User: The target is a YbgC/FadM family acyl-CoA thioesterase from Hyphomicrobiales: MNPPPPEWPDLAGRLIPGGHLLPVRIYFEDTDFSGVVYHGSYIRFMERGRSDFVRLLGVGHAGLDAGDHGEPLAFAVHRIHIDFFRPARIDDLVEVTTMVKAVTGARLVLNQTVTRGGERLTDADVTIVLVNRDGRARRIPDSVRETLHAAAVAAGVAEDGPREPG

The starting design is a 66-residue minibinder: MTKKEQWELFKKVLKENGLNGFTIKFGENAEESKEGFRPLVLTFDLSDPNLIEKFIKAERKLQESL

Co-folded model of the target and the binder:
Amino acid sequence: MNPPPPEWPDLAGRLIPGGHLLPVRIYFEDTDFSGVVYHGSYIRFMERGRSDFVRLLGVGHAGLDAGDHGEPLAFAVHRIHIDFFRPARIDDLVEVTTMVKAVTGARLVLNQTVTRGGERLTDADVTIVLVNRDGRARRIPDSVRETLHAAAVAAGVAEDGPREPG
Amino acid sequence: MTKKEQWELFKKVLKENGLNGFTIKFGENAEESKEGFRPLVLTFDLSDPNLIEKFIKAERKLQESL
């Protein structure tokens, strides 16, 4: 009888105080022919990091779309500002770190970095809003905002206590 | 062709294909980087929900033509 295969760890990375870490291995699909990662690939890595972060927090895309927090909603990226410092290359192991930077009544701002062995490769600020199925912006539901606020407190960017209305 | 010249060509290609809602800037000393990469700044204002995917496809297409 063959032993059962080992349990695979969750591929979603892990929560940290105020944020999330996602390891990413670079494959050729992420790179140009010289093995240097496309600029667009970092944006895909960052998207994966954000998705895993909010899912692990219990405010993920599927629950929002299903209306678990009220009206059916989706996270929409409103703006990305990204600095590129050094390239990643084929076979590199990089980490996407996602940290809450700000939470208002209507917006979530995340800082996302990509590092290799502690060396900063990219740094981005990502502004996120919630939209309904008509594509109209909505305020963050209280239950979602409370969860994100707790992460903001853990990140050191908000005070523990009542929030000012946004 | 310098990295800056490649990016200016890329901007032109994106505009010719009707892609808007982003800016591209080089920081100070970007042309002096040994890797021709530092610092580059991209900003996306995502009124078009497909802008990122279009950018990614356009970047790949341009690199295949070089």

How does it sit on the target?

Reply: All structures and binding effects here come from computation, not experiment. The binder's Leu40, Leu42, Phe44 and Leu46 form backbone hydrogen bonds along a target strand, from Phe84 to His78. The binder's second helix lies against the target helix carrying His39, Gly40, Ile43 and Arg44, while binder residues 35 to 38 meet the target loop from Phe85 to Arg89.

User: What does isoleucine in place of the binder's Gln63 do?

Reply: Predicted affinity is about the same, so the starting design remains the baseline. Glutamine, on the second helix, touches the target's Asp32 and Tyr38, and isoleucine keeps only Tyr38. Elsewhere, binder Asp45 gains a salt bridge with target Arg79.

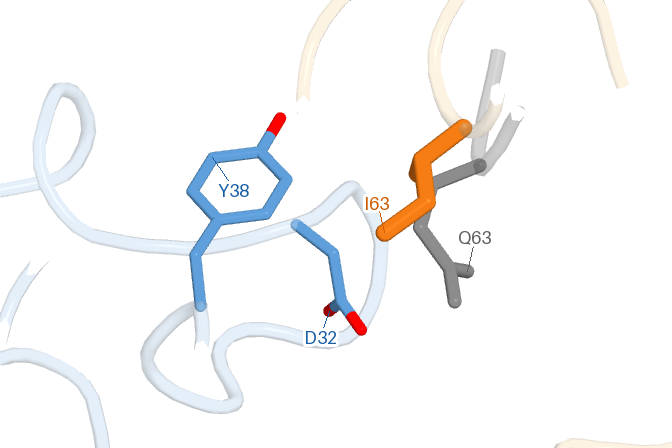
Isoleucine in place of Gln63 near target Asp32 and Tyr38, with the old side chain gray, the new one orange and target residues blue. Dashes in these pictures mark polar contacts in a single prediction; some don't hold up in repeat predictions, and the text doesn't count them.

User: And valine in place of the binder's Arg38?

Reply: This mutation is expected to enhance affinity, and it enters the baseline. Arginine rests against target Phe85, whereas valine only grazes target His39. Binder Glu35 gains a backbone hydrogen bond to target Arg89, and binder Asp45 pairs with target Arg79. Valine suits strand positions like this one, so the benefit may be indirect.

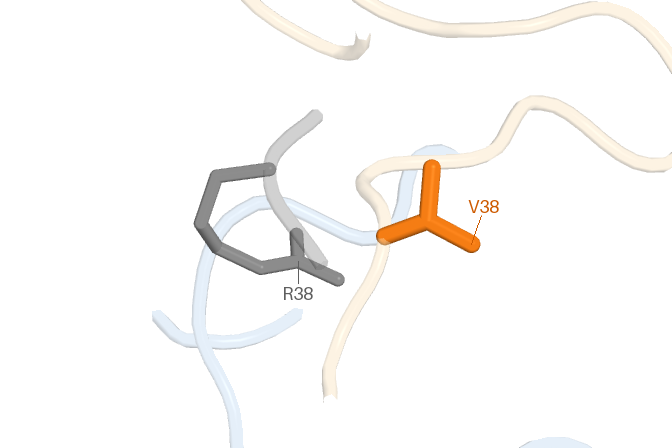
Valine in place of Arg38, with the old binder laid onto the new pose.

User: What about valine in place of the binder's Ile52?

Reply: The design is predicted to bind about equally well, and the baseline stays. On the second helix, isoleucine reaches the target's Ile43 and Ile80, while the shorter valine reaches only Ile43. Binder Leu46 picks up contact with target Ile80, which may compensate.

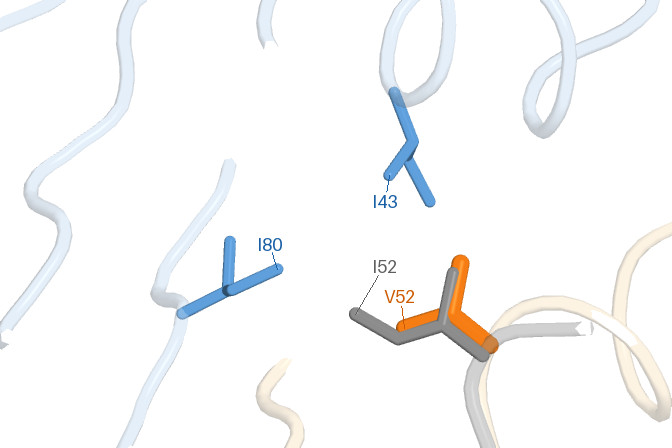
Valine in place of Ile52, beside target Ile43 and Ile80.

User: How does tyrosine in place of the binder's Val41 fare?

Reply: It is predicted to destabilize the complex and is dropped. Valine, on the pairing strand, lightly brushes the target's His81, Ile82 and Asp83. Tyrosine leans on Asp83, but binder Phe44 loses contact with target Ile80, suggesting that the bulky ring disturbs the strand's fit.

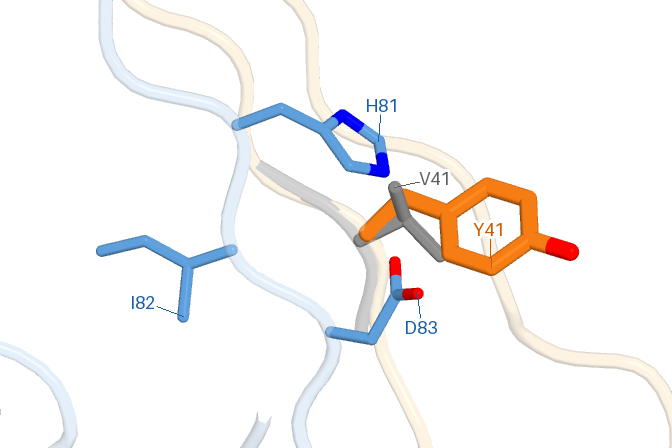
Tyrosine in place of Val41, opposite target His81, Ile82 and Asp83.

User: And threonine in place of that same Val41?

Reply: This variant is predicted to bind better and becomes the baseline. Where valine makes only glancing contact, threonine sits against target His81 and hydrogen-bonds to target Asp83. It keeps valine's branched shape and adds a hydroxyl, which plausibly suits these polar neighbours. Binder Ile56 also gains contact with target Ile43, although the binder loses Glu35's salt bridge to target Arg89 and Glu59's hydrogen bond to the target's His39 side chain.

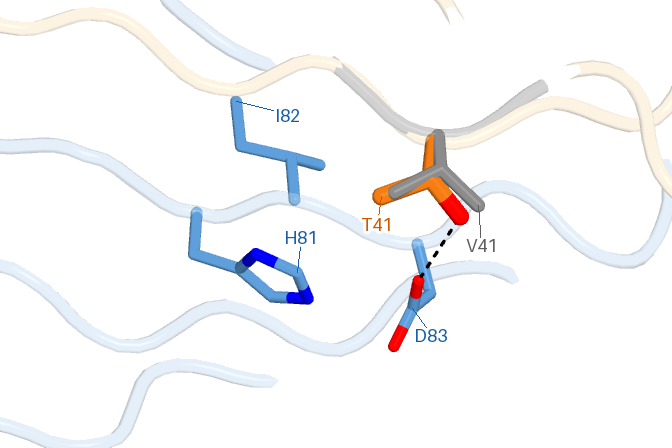
Threonine in place of Val41, opposite target His81, Ile82 and Asp83.

User: What happens now with arginine in place of the binder's Val38?

Reply: That is expected to reduce affinity, so valine stays. Valine here has a backbone hydrogen bond to target His39, while arginine merely skims the target's His39, Phe84 and Pro87. Binder Phe37 also loses contact with the target's Phe85 and Arg86, so a looser fit against that loop may be the cost.

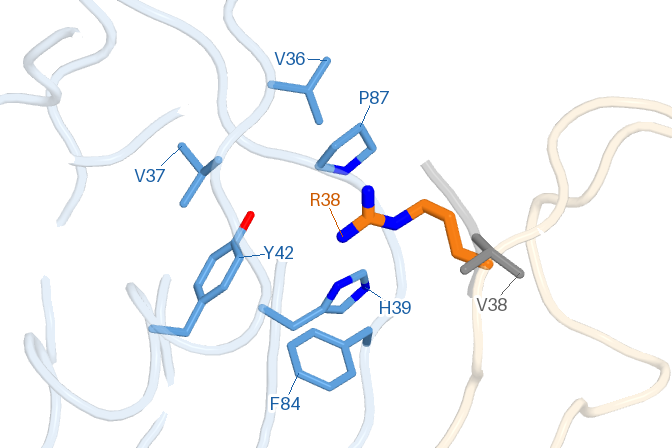
Arginine in place of Val38, with target residues including His39, Phe84 and Pro87.

User: What about phenylalanine in place of the binder's Leu62?

Reply: By the model, this design is more likely to bind, and the mutation carries forward. Neither side chain at this second-helix position keeps contact with the target, so the contacts do not explain the result. The larger ring might improve the binder's internal packing.

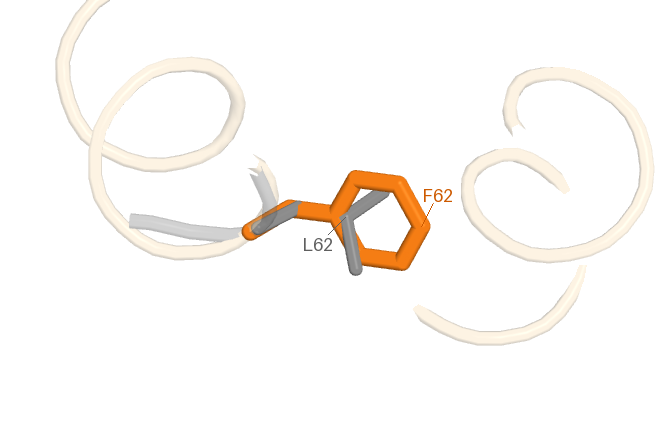
Phenylalanine in place of Leu62 in the binder.

User: Does glutamine in place of the binder's Glu35 matter?

Reply: Expected affinity hardly moves, and the baseline keeps glutamate. In this loop, glutamate touches target Pro87 and has a backbone hydrogen bond to target Arg89. Glutamine only brushes Arg89, so those contacts appear dispensable here.

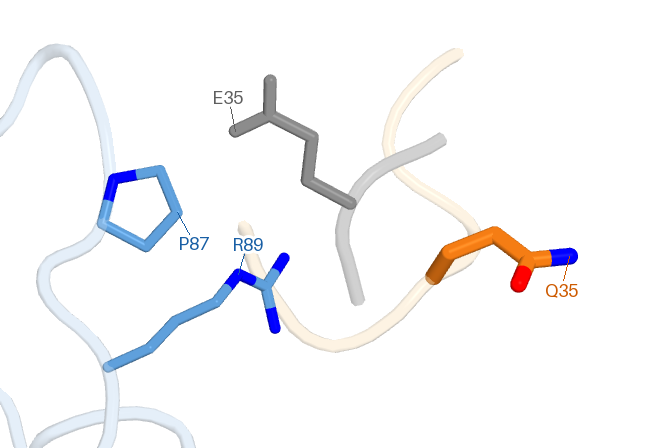
Glutamine in place of Glu35, near target Pro87 and Arg89.

User: And isoleucine in place of the binder's Phe37?

Reply: The variant is predicted to bind worse and is set aside. From its strand, phenylalanine spans the target's His39 and the stretch from Phe84 to Pro87. Isoleucine misses Phe84 and Phe85, probably because it lacks the ring's breadth. A salt bridge between binder Lys3 and target Asp32 also disappears.

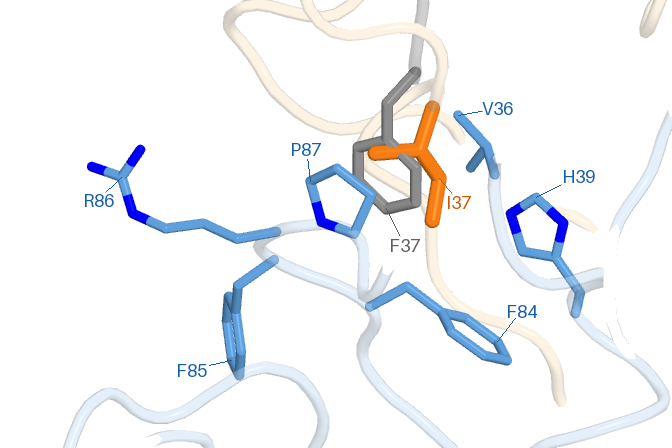
Isoleucine in place of Phe37, with target Val36, His39 and Phe84 through Pro87.

User: What does glutamate in place of the binder's Gln63 do?

Reply: This step leaves the complex's predicted stability about level, so glutamine stays. Both residues touch target Tyr38. Glutamate brings a negative charge close to target Asp32, and binder Glu53 loses its salt bridge with target Arg44, yet neither change carries an evident penalty.

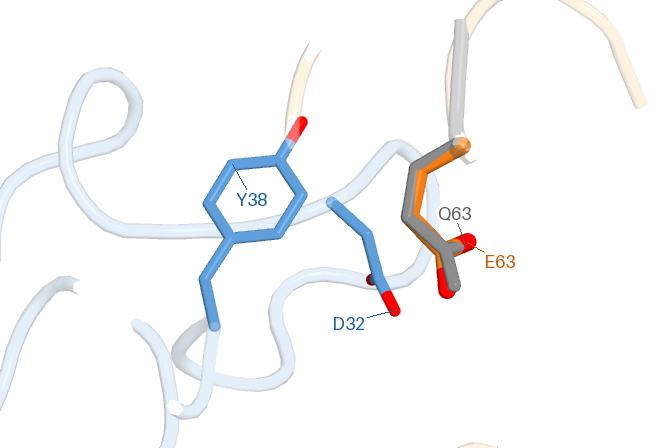
Glutamate in place of Gln63, near target Asp32 and Tyr38.

User: How about valine in place of the binder's Leu42?

Reply: It is about as likely to bind, by the model, and is not kept. Leucine's side chain meets the target's Ile82 and Phe84, and valine's meets only Phe84. Neighbouring binder residues lose some packing too, but the backbone hydrogen bond with target Ile82 survives and may matter more.

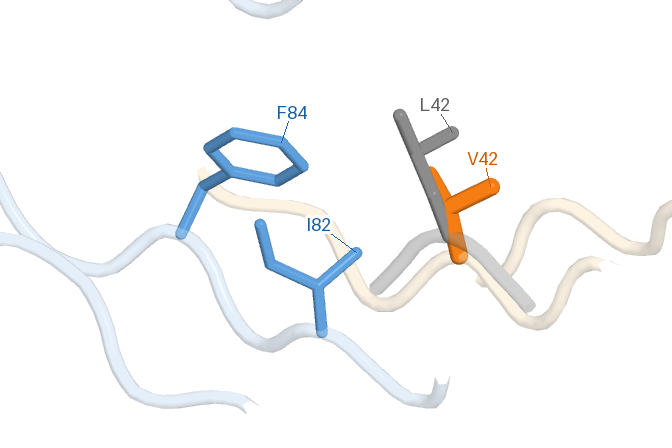
Valine in place of Leu42, beside target Ile82 and Phe84.

User: And lysine in place of the binder's Arg60?

Reply: No clear change in affinity is expected, and the baseline holds. Arginine, on the second helix, hydrogen-bonds to the backbone of target Glu29 and touches target Tyr38, but lies near the positive target Arg44. Lysine keeps only the Tyr38 contact, so losing the bond and easing the repulsion may cancel out.

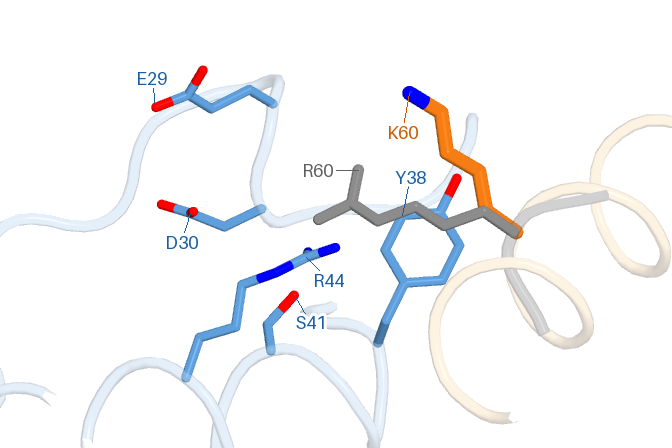
Lysine in place of Arg60, with target residues including Glu29, Tyr38 and Arg44.

User: What comes of leucine in place of the binder's Asp45?

Reply: The complex is predicted to be about as stable, so aspartate remains. This strand position trades a salt bridge with target Arg79 for packing against target His78, apparently an even exchange.

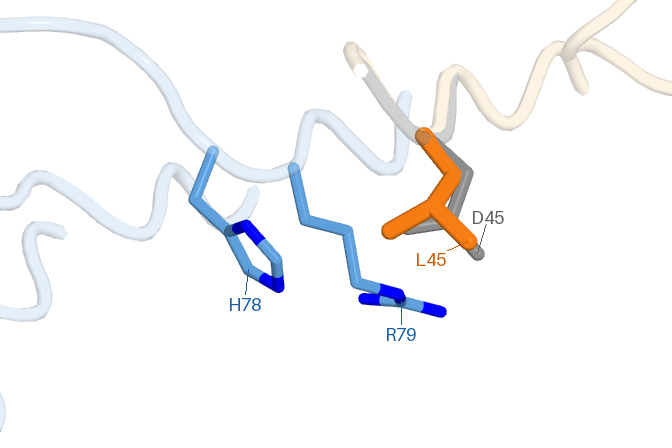
Leucine in place of Asp45, beside target His78 and Arg79.

User: What about glutamine in place of the binder's Gly36?

Reply: It is predicted to bind neither better nor worse, and glycine stays. Glycine, on a strand, scarcely reaches target Arg89, while glutamine rests against target Ser34. Binder Glu59 regains its hydrogen bond to the target's His39 side chain, without evident benefit.

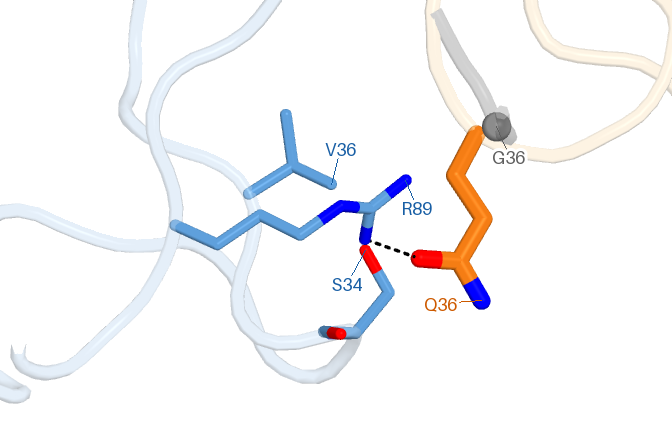
Glutamine in place of Gly36, near target Ser34, Val36 and Arg89.

User: With Phe62 in the binder, what does arginine in place of its Val38 do?

Reply: Here it is predicted to stabilize the complex, and it joins the baseline. Valine only grazes target His39, whereas arginine lies along the target's Phe85, Arg86 and Pro87. Binder Glu35 gains contact with target Val36 and swaps its backbone hydrogen bond to target Arg89 for a salt bridge, though binder Phe37 loses target Phe84.

The same mutation is expected to reduce affinity when the binder has Leu62, the only sequence difference between the two cases. Phe62 may therefore shift how the binder presents this strand to the target loop.

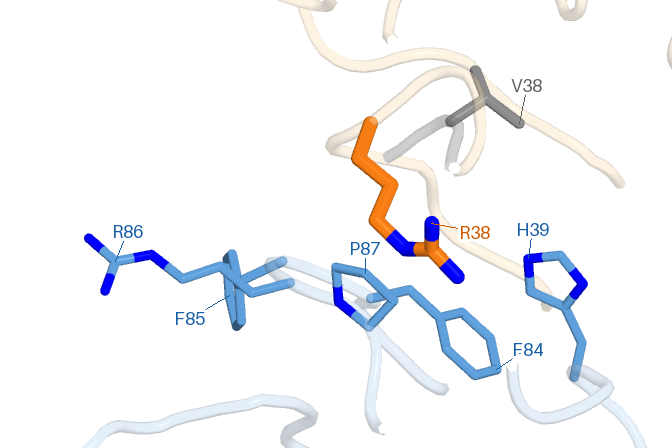
Arginine in place of Val38, with target His39 and Phe84 through Pro87.

User: And methionine in place of the binder's Glu59?

Reply: This is expected to reduce affinity sharply, so glutamate stays. From the second helix, glutamate touches the target's Tyr38 and His39 and hydrogen-bonds to the backbone of target His39 and Gly40, as well as the His39 side chain. Methionine keeps only the packing against His39. It cannot accept hydrogen bonds as a carboxylate does, which probably explains the loss despite added contacts from binder Ile52 and Ile56.

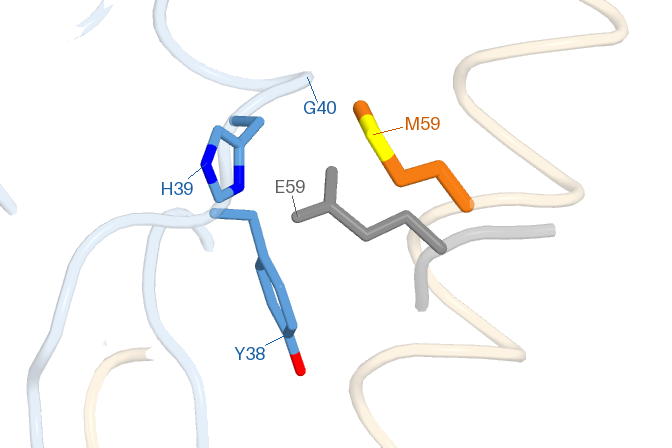
Methionine in place of Glu59, beside target Tyr38, His39 and Gly40.

User: Which design is best overall?

Reply: The predictions favor this sequence: MTKKEQWELFKKVLKENGLNGFTIKFGENAEESKEGFRPLTLTFDLSDPNLIEKFIKAERKFQESL

It carries threonine in place of Val41 and phenylalanine in place of Leu62, with binder position 38 back at its starting arginine. It is predicted to bind far better than the starting design, and its interface is modelled with confidence.

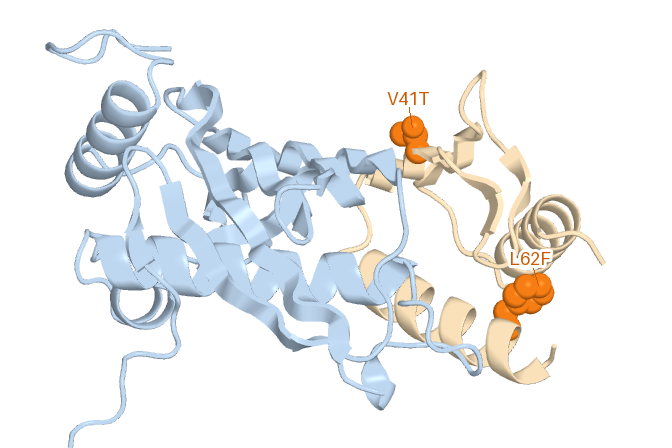
The whole final complex, with the target pale blue, the binder pale orange and the changed side chains, Thr41 and Phe62, as orange spheres.

User: What does this target want from a binder?

Reply: The predictions favor a binder strand paired with target residues 78 to 84, with hydrophobic side chains at binder positions 42, 44, 46 and 52 covering the target's Phe84, Ile80, Val77 and Ile43. They favor a small, hydroxyl-bearing threonine at binder position 41, facing target His81 and Asp83, and glutamate at binder position 59 to meet the backbone of target His39 and Gly40. Within the binder, phenylalanine is preferred at 37 and 62, and arginine beats valine at 38 only alongside Phe62.

The substitutions tried at binder positions 35, 36, 42, 45, 52, 60 and 63 make little predicted difference. The changes to avoid, by the model, are a bulky tyrosine at 41, a smaller isoleucine at 37 and, above all, trading the hydrogen-bonding glutamate at 59 for a nonpolar side chain such as methionine.